A binder to this site on the DUF5615 family PIN-like protein from Synechococcus elongatus faced a problem of mixed charge. Adjacent arginines lay close to a cluster of acidic side chains, so a charged group that complemented one patch risked repelling the other. Around them, a tryptophan, an isoleucine and a short loop offered nonpolar surface and backbone hydrogen bonds.

The target sequence, which may be one domain of the protein, was: MKLLIDENLSPLLAQYAEQRRGYIAEAVHNIGFKRTSDEEIFAYAITHQQVVVTINYKDFLYLAQRLDPHPGVIVIREAGLSRSQQWERLDAALEYLEDLGTDLINQILEVKGIAEFRILQIPPL

The starting binder was an antibody Fv: VH: EVQLVESGGGLVKPGGSLKLSCAASGFDFDEYLMSWVRQTPEKRLEWVAMIEYNGRRKYYPDSVKGRFTISRDNAKNTLYLQMSSLRSEDTAMYYCARTGAAFKFAYWGQGTLVTVSA VL: DIQMTQSPASQSASLGESVTITCLASQTVGYLLAWYQQKPGKSPQLLIYAADLLADGVPSRFSGSGSGTKFSFKISSLQAEDFVSYYCQQSGNQLITFGGGTKLEIK

Here is the predicted structure of the unmutated complex.
Amino acid sequence: MKLLIDENLSPLLAQYAEQRRGYIAEAVHNIGFKRTSDEEIFAYAITHQQVVVTINYKDFLYLAQRLDPHPGVIVIREAGLSRSQQWERLDAALEYLEDLGTDLINQILEVKGIAEFRILQIPPL
Amino acid sequence: EVQLVESGGGLVKPGGSLKLSCAASGFDFDEYLMSWVRQTPEKRLEWVAMIEYNGRRKYYPDSVKGRFTISRDNAKNTLYLQMSSLRSEDTAMYYCARTGAAFKFAYWGQGTLVTVSA
Amino acid sequence: DIQMTQSPASQSASLGESVTITCLASQTVGYLLAWYQQKPGKSPQLLIYAADLLADGVPSRFSGSGSGTKFSFKISSLQAEDFVSYYCQQSGNQLITFGGGTKLEIK
């Protein structure tokens, strides 16, 4: 599983995912260019087989319903998190997915807290 | 600048125990996955343990599971491998390695030799 | 367990030639394959990771390709220092295994 960290999260999450957990990860901030829409970010992630990590639940829920198959989305639902708190949520989410032993193809993982997860099949069917 | 220095190797009889150490410097040790990789006299490379940056989760192949324990002391920048119930096939050069993205091993120590012989 | 079959076990070649080494996985590892060089008496050194990405400081005469179950490693324009051993490594299931190695000898 490869990760793409959305602009609204710290780009250091990609570095932490690589160093601390061994994932291949990019940050949208570092791909770098001009501000891009969520649709462009999701299309990029699909092409590169990346799971998007974001706080933007509604936009990526909408995109995931339209653009399948997709590699999946991890949505951190809590607001106002510091960088270290963002990592705690991502770290816990990655641990949860590792324990399940499944991919996130056509799924969204909601991260509602360090120990509170919900997986949605999107699109259903 | 990254340095990994293994120690604690030696001669041990079958069924015995040995604890290896790896002193790390030149990087933030508590930020990284760490592994032990061994090389047999036949020159085969075998991964034998991995530990997460915070020490919470540990991973082993079946060949050593239950006999080897990886651990770390982040305050001392030191990685450990406790080996028990040693067998002749555990004879190898044991390397400490920093584990990166895609579980690559970009940094290795010089190794410490473990010989298991009657 | 994912078994890695590395071939050939040894190969002779001359300076300036190109060689290709192959690793086959018993099941898909995606792109999670690395290549190492090992000089006599030294620890292994990373050359390629994620199938085709060059590690820092590695000369461009080294390259990797492949995905899934079949991977190739190529050395173009062999230099004297290249006649050493090479290993592949898979990590497709977070359990790591290495190929059996290839010793490259000067003809």

HC and LC denote the binder's heavy and light chains, each numbered sequentially rather than by an antibody scheme, and residues without either prefix belong to the target. All structures and binding outcomes here were predicted by a model, not measured. Each design was made from, and compared with, the best one so far, called the incumbent.

## Design 1: HC L33→N and HC G100→H

HC L33, in CDR-H1, packed against R20 and R21 and made a backbone hydrogen bond with Q19. HC G100, in CDR-H3, only grazed E18 and G22. With asparagine and histidine in their places, predicted affinity fell sharply.

The model could not place the binder with confidence, so no new contacts could be read. A polar amide may have been a poor substitute for leucine's packing, or histidine may have lacked room where glycine had fitted, but the pair could not be separated.

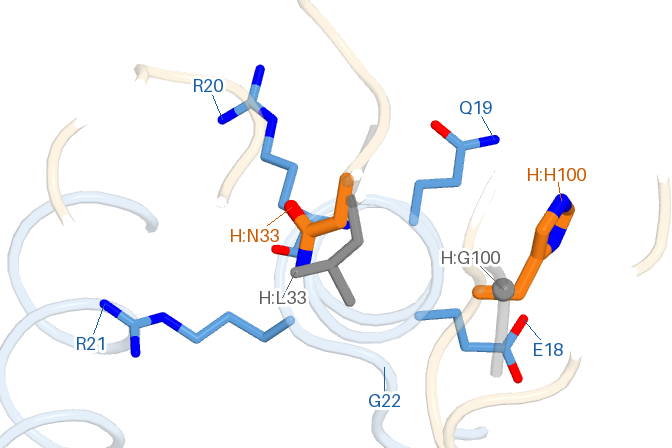
HC L33→N and HC G100→H are laid onto the incumbent's pose near E18 through G22, with old side chains in gray, new ones in orange and target residues in blue. Throughout, dashed lines are the polar contacts of just the one model drawn; a bond that most other predictions lack is treated as absent in the text.

## Design 2: HC Y53→Q and LC L32→F

HC Y53, in CDR-H2, lay against R20 and hydrogen-bonded to W87 and D91, while LC L32, in CDR-L1, brushed I24. Changing them to glutamine and phenylalanine brought a large fall in predicted affinity.

No reliable complex emerged. Glutamine can form hydrogen bonds but lacks tyrosine's reach and flat ring, which may have mattered here. The bulkier light-chain residue could also have been responsible.

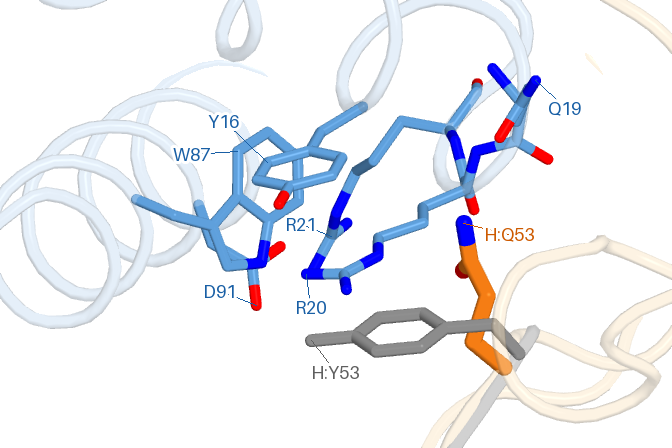
HC Y53→Q is overlaid on the incumbent's pose beside R20, W87 and D91.

## Design 3: HC L33→F

This mutation put an aromatic ring in place of the leucine that rested on R20 and R21 and bonded to the Q19 backbone. Predicted affinity fell steeply.

The binding arrangement became uncertain. Because phenylalanine is also hydrophobic, shape was the likelier problem: a larger, rigid side chain could have held the loop too far out for its backbone to meet Q19.

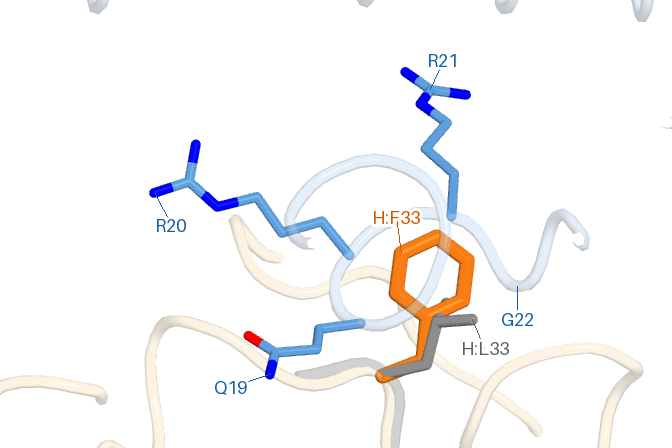
HC L33→F is superimposed on the incumbent's pose next to Q19, R20, R21 and G22.

## Design 4: HC N54→Y

HC N54, in CDR-H2, had no lasting contact with the target. When it became tyrosine, predicted affinity fell by a wide margin.

The model found no dependable pose, and the contacts did not explain why. One possibility was that asparagine, which often suits tight turns, helped shape the loop carrying HC Y53.

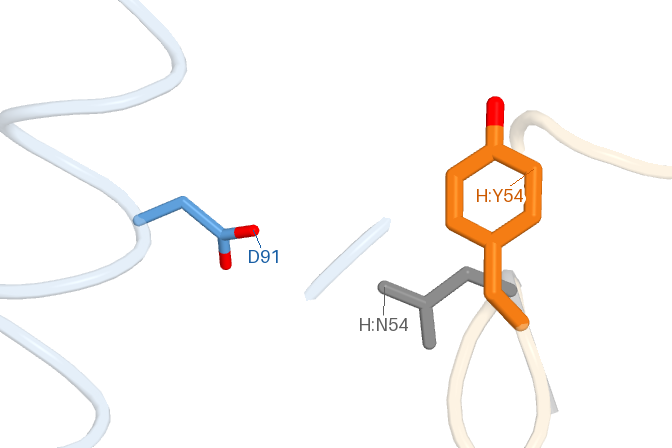
HC N54→Y is shown on the incumbent's pose with D91.

## Design 5: HC E31→V, HC Y59→G and LC Y31→V

HC E31, in CDR-H1, formed a salt bridge with R20. HC Y59, in CDR-H2, lightly touched E98, and LC Y31, in CDR-L1, packed against K2 and I24. Replacing them with valine, glycine and valine, respectively, caused a heavy fall in predicted affinity.

No trustworthy placement remained. Valine could not pair with the charge of R20, and two aromatic rings had gone as well, so no single mutation could be blamed.

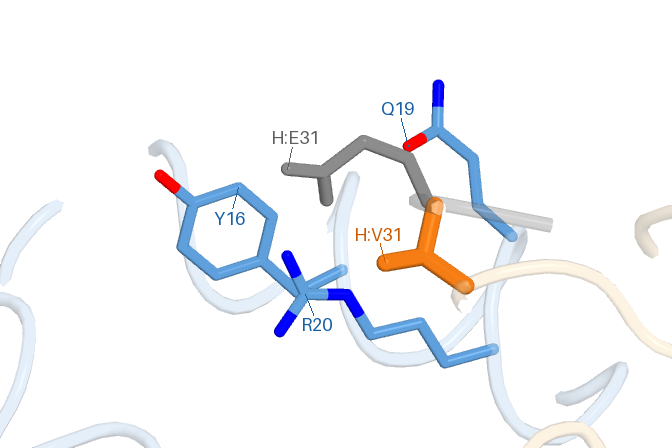
HC E31→V appears with Y16, Q19 and R20.

## Design 6: LC L32→R

Arginine replaced the light-chain leucine that just reached I24. Predicted affinity fell far below that of the starting design, which was still the incumbent.

The binder's position was left unresolved. A long, charged side chain was plausibly ill suited to the nonpolar surface of I24. Phenylalanine here had also accompanied a fall in design 2, consistent with limited room, though only arginine was tested alone.

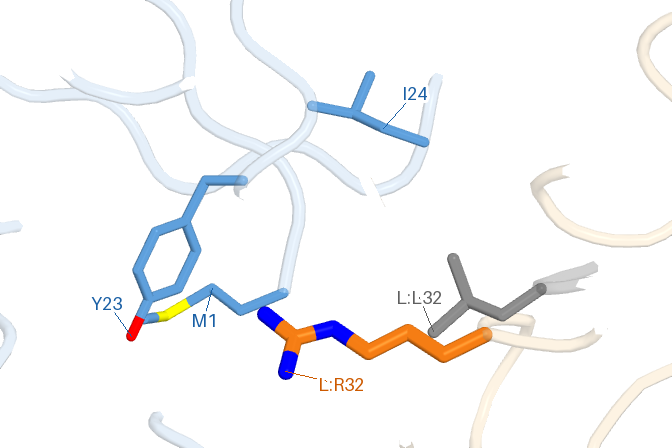
LC L32→R is drawn with M1, Y23 and I24.

## Design 7: HC E52→I and LC N93→R

HC E52, in CDR-H2, made a salt bridge with R21 but also sat near the like charge of E98. LC N93, in CDR-L3, had no consistent target contact. With isoleucine and arginine at these positions, predicted affinity rose, and both mutations passed into the new incumbent.

HC I52 packed against R21, while LC R93 stayed clear of the target. Next door, HC Y53 gained a backbone hydrogen bond with R20 and packing against R21 and W87, although HC L33 lost its packing on R20. Relief from repulsion by E98 may have outweighed the lost salt bridge, especially since arginine's hydrocarbon stem offers a surface for isoleucine. Both mutations also made the binder more positive, however, and neither was tested alone.

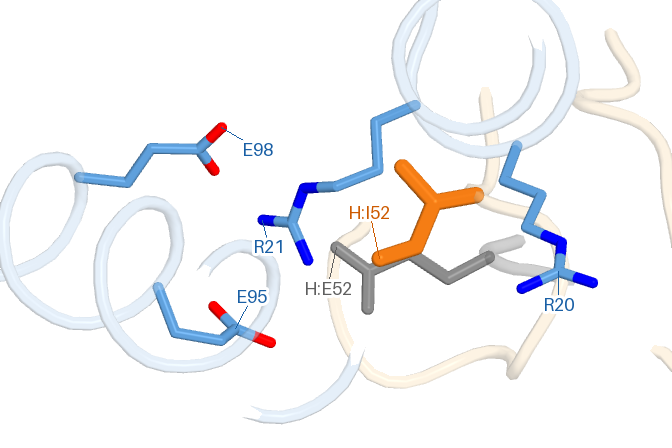
HC E52→I is shown among R20, R21, E95 and E98.

## Design 8: HC R57→S and HC A101→I

HC R57, in CDR-H2, formed salt bridges with E95, E98 and D99, packed along the glutamates and hydrogen-bonded to the E95 backbone, despite lying near the positive R21. HC A101, in CDR-H3, rested on E18. Substituting serine and isoleucine led to a severe fall in predicted affinity.

The model no longer settled on a complex. Serine had neither the length nor the charge to engage the acidic cluster, which was a likely cause, though isoleucine may also have crowded E18.

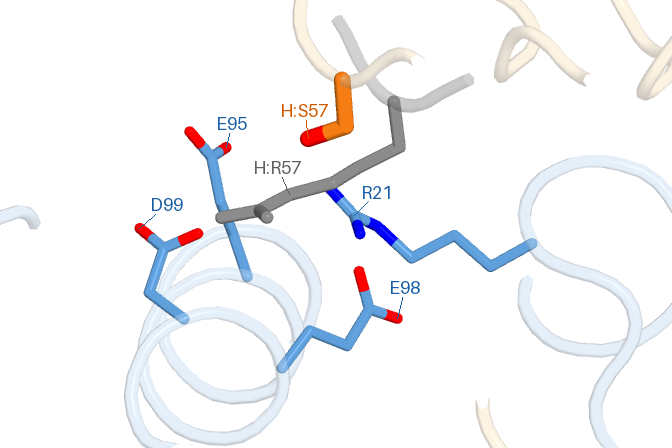
HC R57→S is pictured with R21, E95, E98 and D99.

## Design 9: HC F103→Y

HC F103, in CDR-H3, lay against G22 in the target's loop, and this mutation added a hydroxyl to its ring. Predicted affinity rose, and the tyrosine was carried forward in a new incumbent.

HC Y103 still packed on G22, where the absence of a side chain lets a flat ring approach the backbone. No new hydrogen bond to the target appeared, and HC L33 and HC Y53 both lost their packing on R21, so the contacts did not account for the gain. The hydroxyl may simply have suited a partly exposed position.

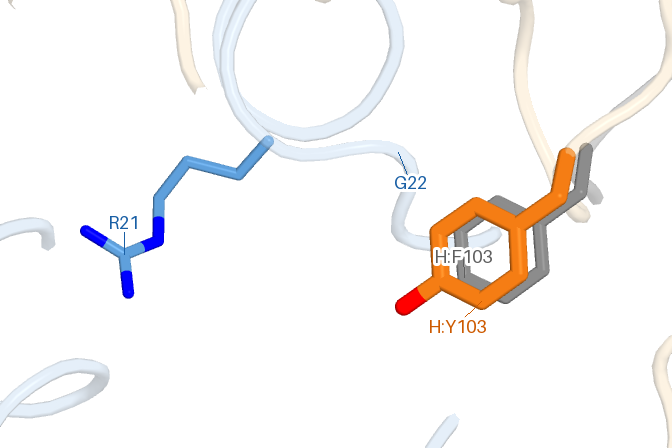
HC F103→Y is displayed beside R21 and G22.

## Design 10: HC Y53→S, HC T99→N and LC Y31→W

By now HC Y53 packed on R20 and W87, hydrogen-bonded to W87 and D91, and met R20 backbone to backbone. HC T99, in CDR-H3, skimmed Q19, and LC Y31 hydrogen-bonded to K2. After they became serine, asparagine and tryptophan, predicted affinity fell a long way.

There was no credible pose to inspect. Serine kept a hydroxyl but was probably too short to deliver it to W87 and D91. This echoed design 2, though other mutations again clouded the cause.

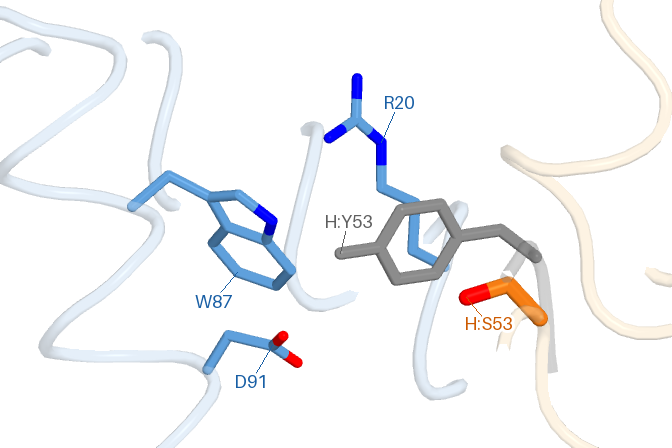
HC Y53→S is seen with R20, W87 and D91.

## Design 11: HC L33→Y

Tyrosine replaced HC L33, whose remaining steady contact was its backbone hydrogen bond with Q19. The fall in predicted affinity was large.

The binder could not be positioned reliably. Both aromatic residues had now been unfavorable on their own, suggesting that space was restricted here even when leucine's side chain made no steady contact with the target.

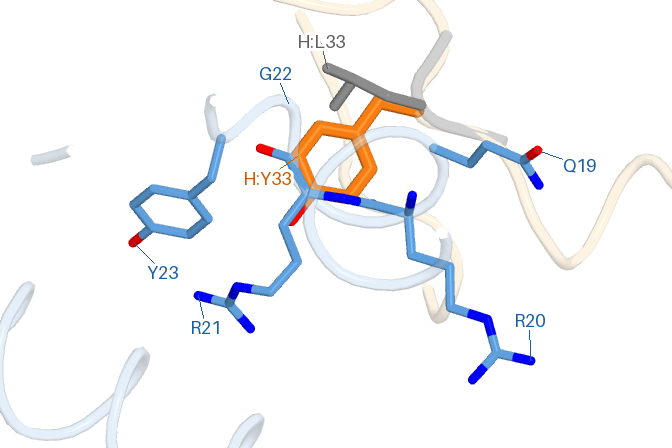
HC L33→Y is set onto the incumbent's pose alongside Q19 through Y23.

## Design 12: HC Y32→F, LC Y31→N and LC L53→K

HC Y32, in CDR-H1, packed on Q19, and LC Y31 hydrogen-bonded to K2. LC L53, in CDR-L2, made no regular contact. Changing them to phenylalanine, asparagine and lysine produced a rise in predicted affinity, and this design became the incumbent with all three mutations.

HC F32 kept the packing on Q19, while neither LC N31 nor LC K53 touched the target steadily. The hydroxyl of HC Y32 and the bond to K2 therefore seemed dispensable in this combination. The contacts did not reveal which mutation supplied the gain.

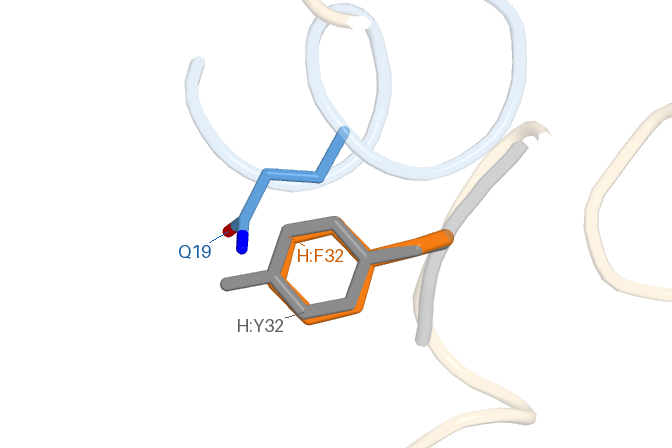
HC Y32→F is shown next to Q19.

## Design 13: HC L33→I, HC Y53→Q and HC R57→K

HC L33 held the Q19 backbone, HC Y53 spanned R20, W87 and D91, and HC R57 paired with E95, E98 and D99. With isoleucine, glutamine and lysine in their places, predicted affinity fell drastically.

The model gave no convincing arrangement. Isoleucine branches closer to the backbone than leucine, glutamine has no ring, and lysine lacks the broad guanidinium group that lets arginine engage several acids at once. Any of these differences could have contributed.

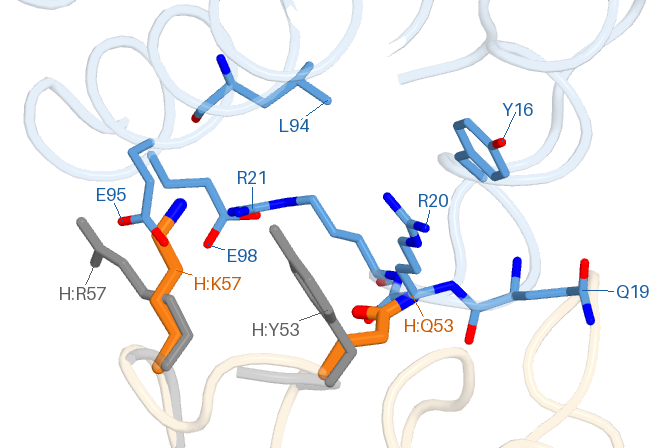
HC R57→K and HC Y53→Q are laid over the incumbent's pose near Q19, R20, R21, E95 and E98.

## Design 14: HC E31→Y, HC A101→P and HC A102→V

HC E31 paired with R20 and HC A101 packed on E18. HC A102, also in CDR-H3, packed on I24 and made a backbone hydrogen bond with G22. Tyrosine, proline and valine at these positions made predicted affinity fall greatly.

This time the new contacts could be read. HC Y31 packed on Y16, Q19 and R20, HC P101 lay on Q19, and HC L33 gained packing on R20, R21 and G22. However, the salt bridge to R20 was gone and HC V102 had no steady hold on the target. The added packing apparently could not make up for the lost charge pair and the CDR-H3 contacts with G22 and I24.

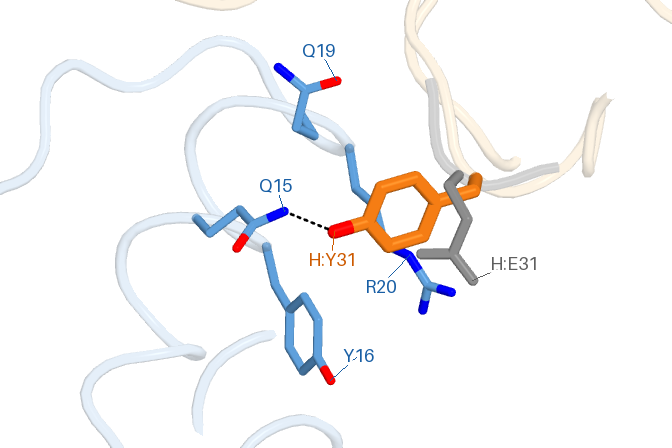
HC E31→Y is drawn beside Q15, Y16, Q19 and R20.

## Design 15: HC E31→D

This mutation shortened the acid paired with R20 by one methylene group. Predicted affinity stayed about level, and the incumbent kept its glutamate.

HC D31 formed the same salt bridge. The exact length of the acid seemed to matter little, perhaps because the flexible arginine could adjust.

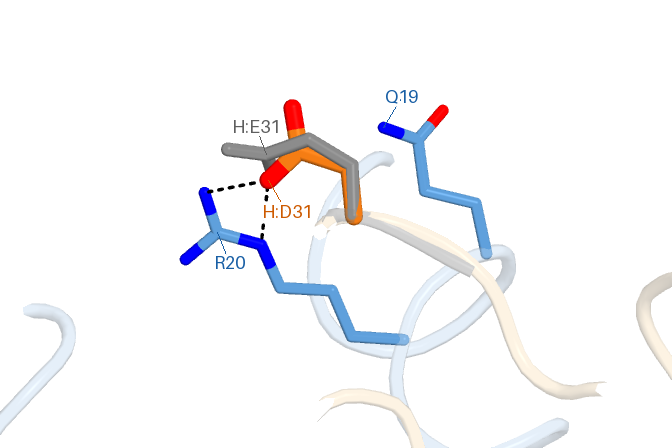
HC E31→D is shown with Q19 and R20.

## What the predictions favored

Design 12 was the best overall, with a confidently modelled interface and predicted affinity far above the start. It carried HC Y32→F, HC E52→I, HC F103→Y, LC Y31→N, LC L53→K and LC N93→R.

Its sequence was: VH: EVQLVESGGGLVKPGGSLKLSCAASGFDFDEFLMSWVRQTPEKRLEWVAMIIYNGRRKYYPDSVKGRFTISRDNAKNTLYLQMSSLRSEDTAMYYCARTGAAYKFAYWGQGTLVTVSA VL: DIQMTQSPASQSASLGESVTITCLASQTVGNLLAWYQQKPGKSPQLLIYAADKLADGVPSRFSGSGSGTKFSFKISSLQAEDFVSYYCQQSGRQLITFGGGTKLEIK

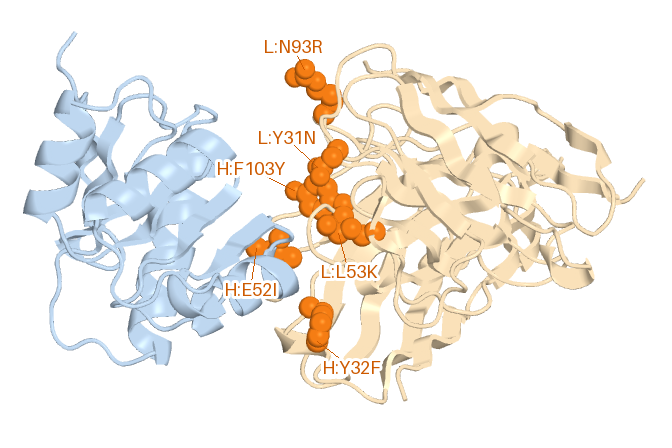
The whole final complex is shown with the target in pale blue, the binder in pale orange and side chains that differ from the start as orange spheres.

The predictions favored a mainly heavy-chain interface with charges matched locally: an acid of either length at HC 31 for R20, and arginine at HC 57 for E95, E98 and D99, with HC Y59 hydrogen-bonding to E98. Between R21 and E98, the best design had nonpolar isoleucine at HC 52 instead of an acid. Tyrosine at HC 53 linked R20 to W87 and D91. Support for HC I52, HC Y53 and HC R57 came from their contacts and from combined mutations, so their individual contributions remained inferences.

Along the stretch from E18 to I24, the predictions favored a close fit, with backbone hydrogen bonds from HC L33 to Q19 and from HC A102 to G22. Aromatic rings suited HC 32 against Q19 and HC 103 against G22, where tyrosine was preferred, while small alanines at HC 101 and HC 102 and leucine at LC 32 supplied the remaining packing. The clearest things to avoid were aromatic residues at HC 33, tyrosine at HC 54 and arginine at LC 32, each of which was enough alone to make predicted affinity fall sharply.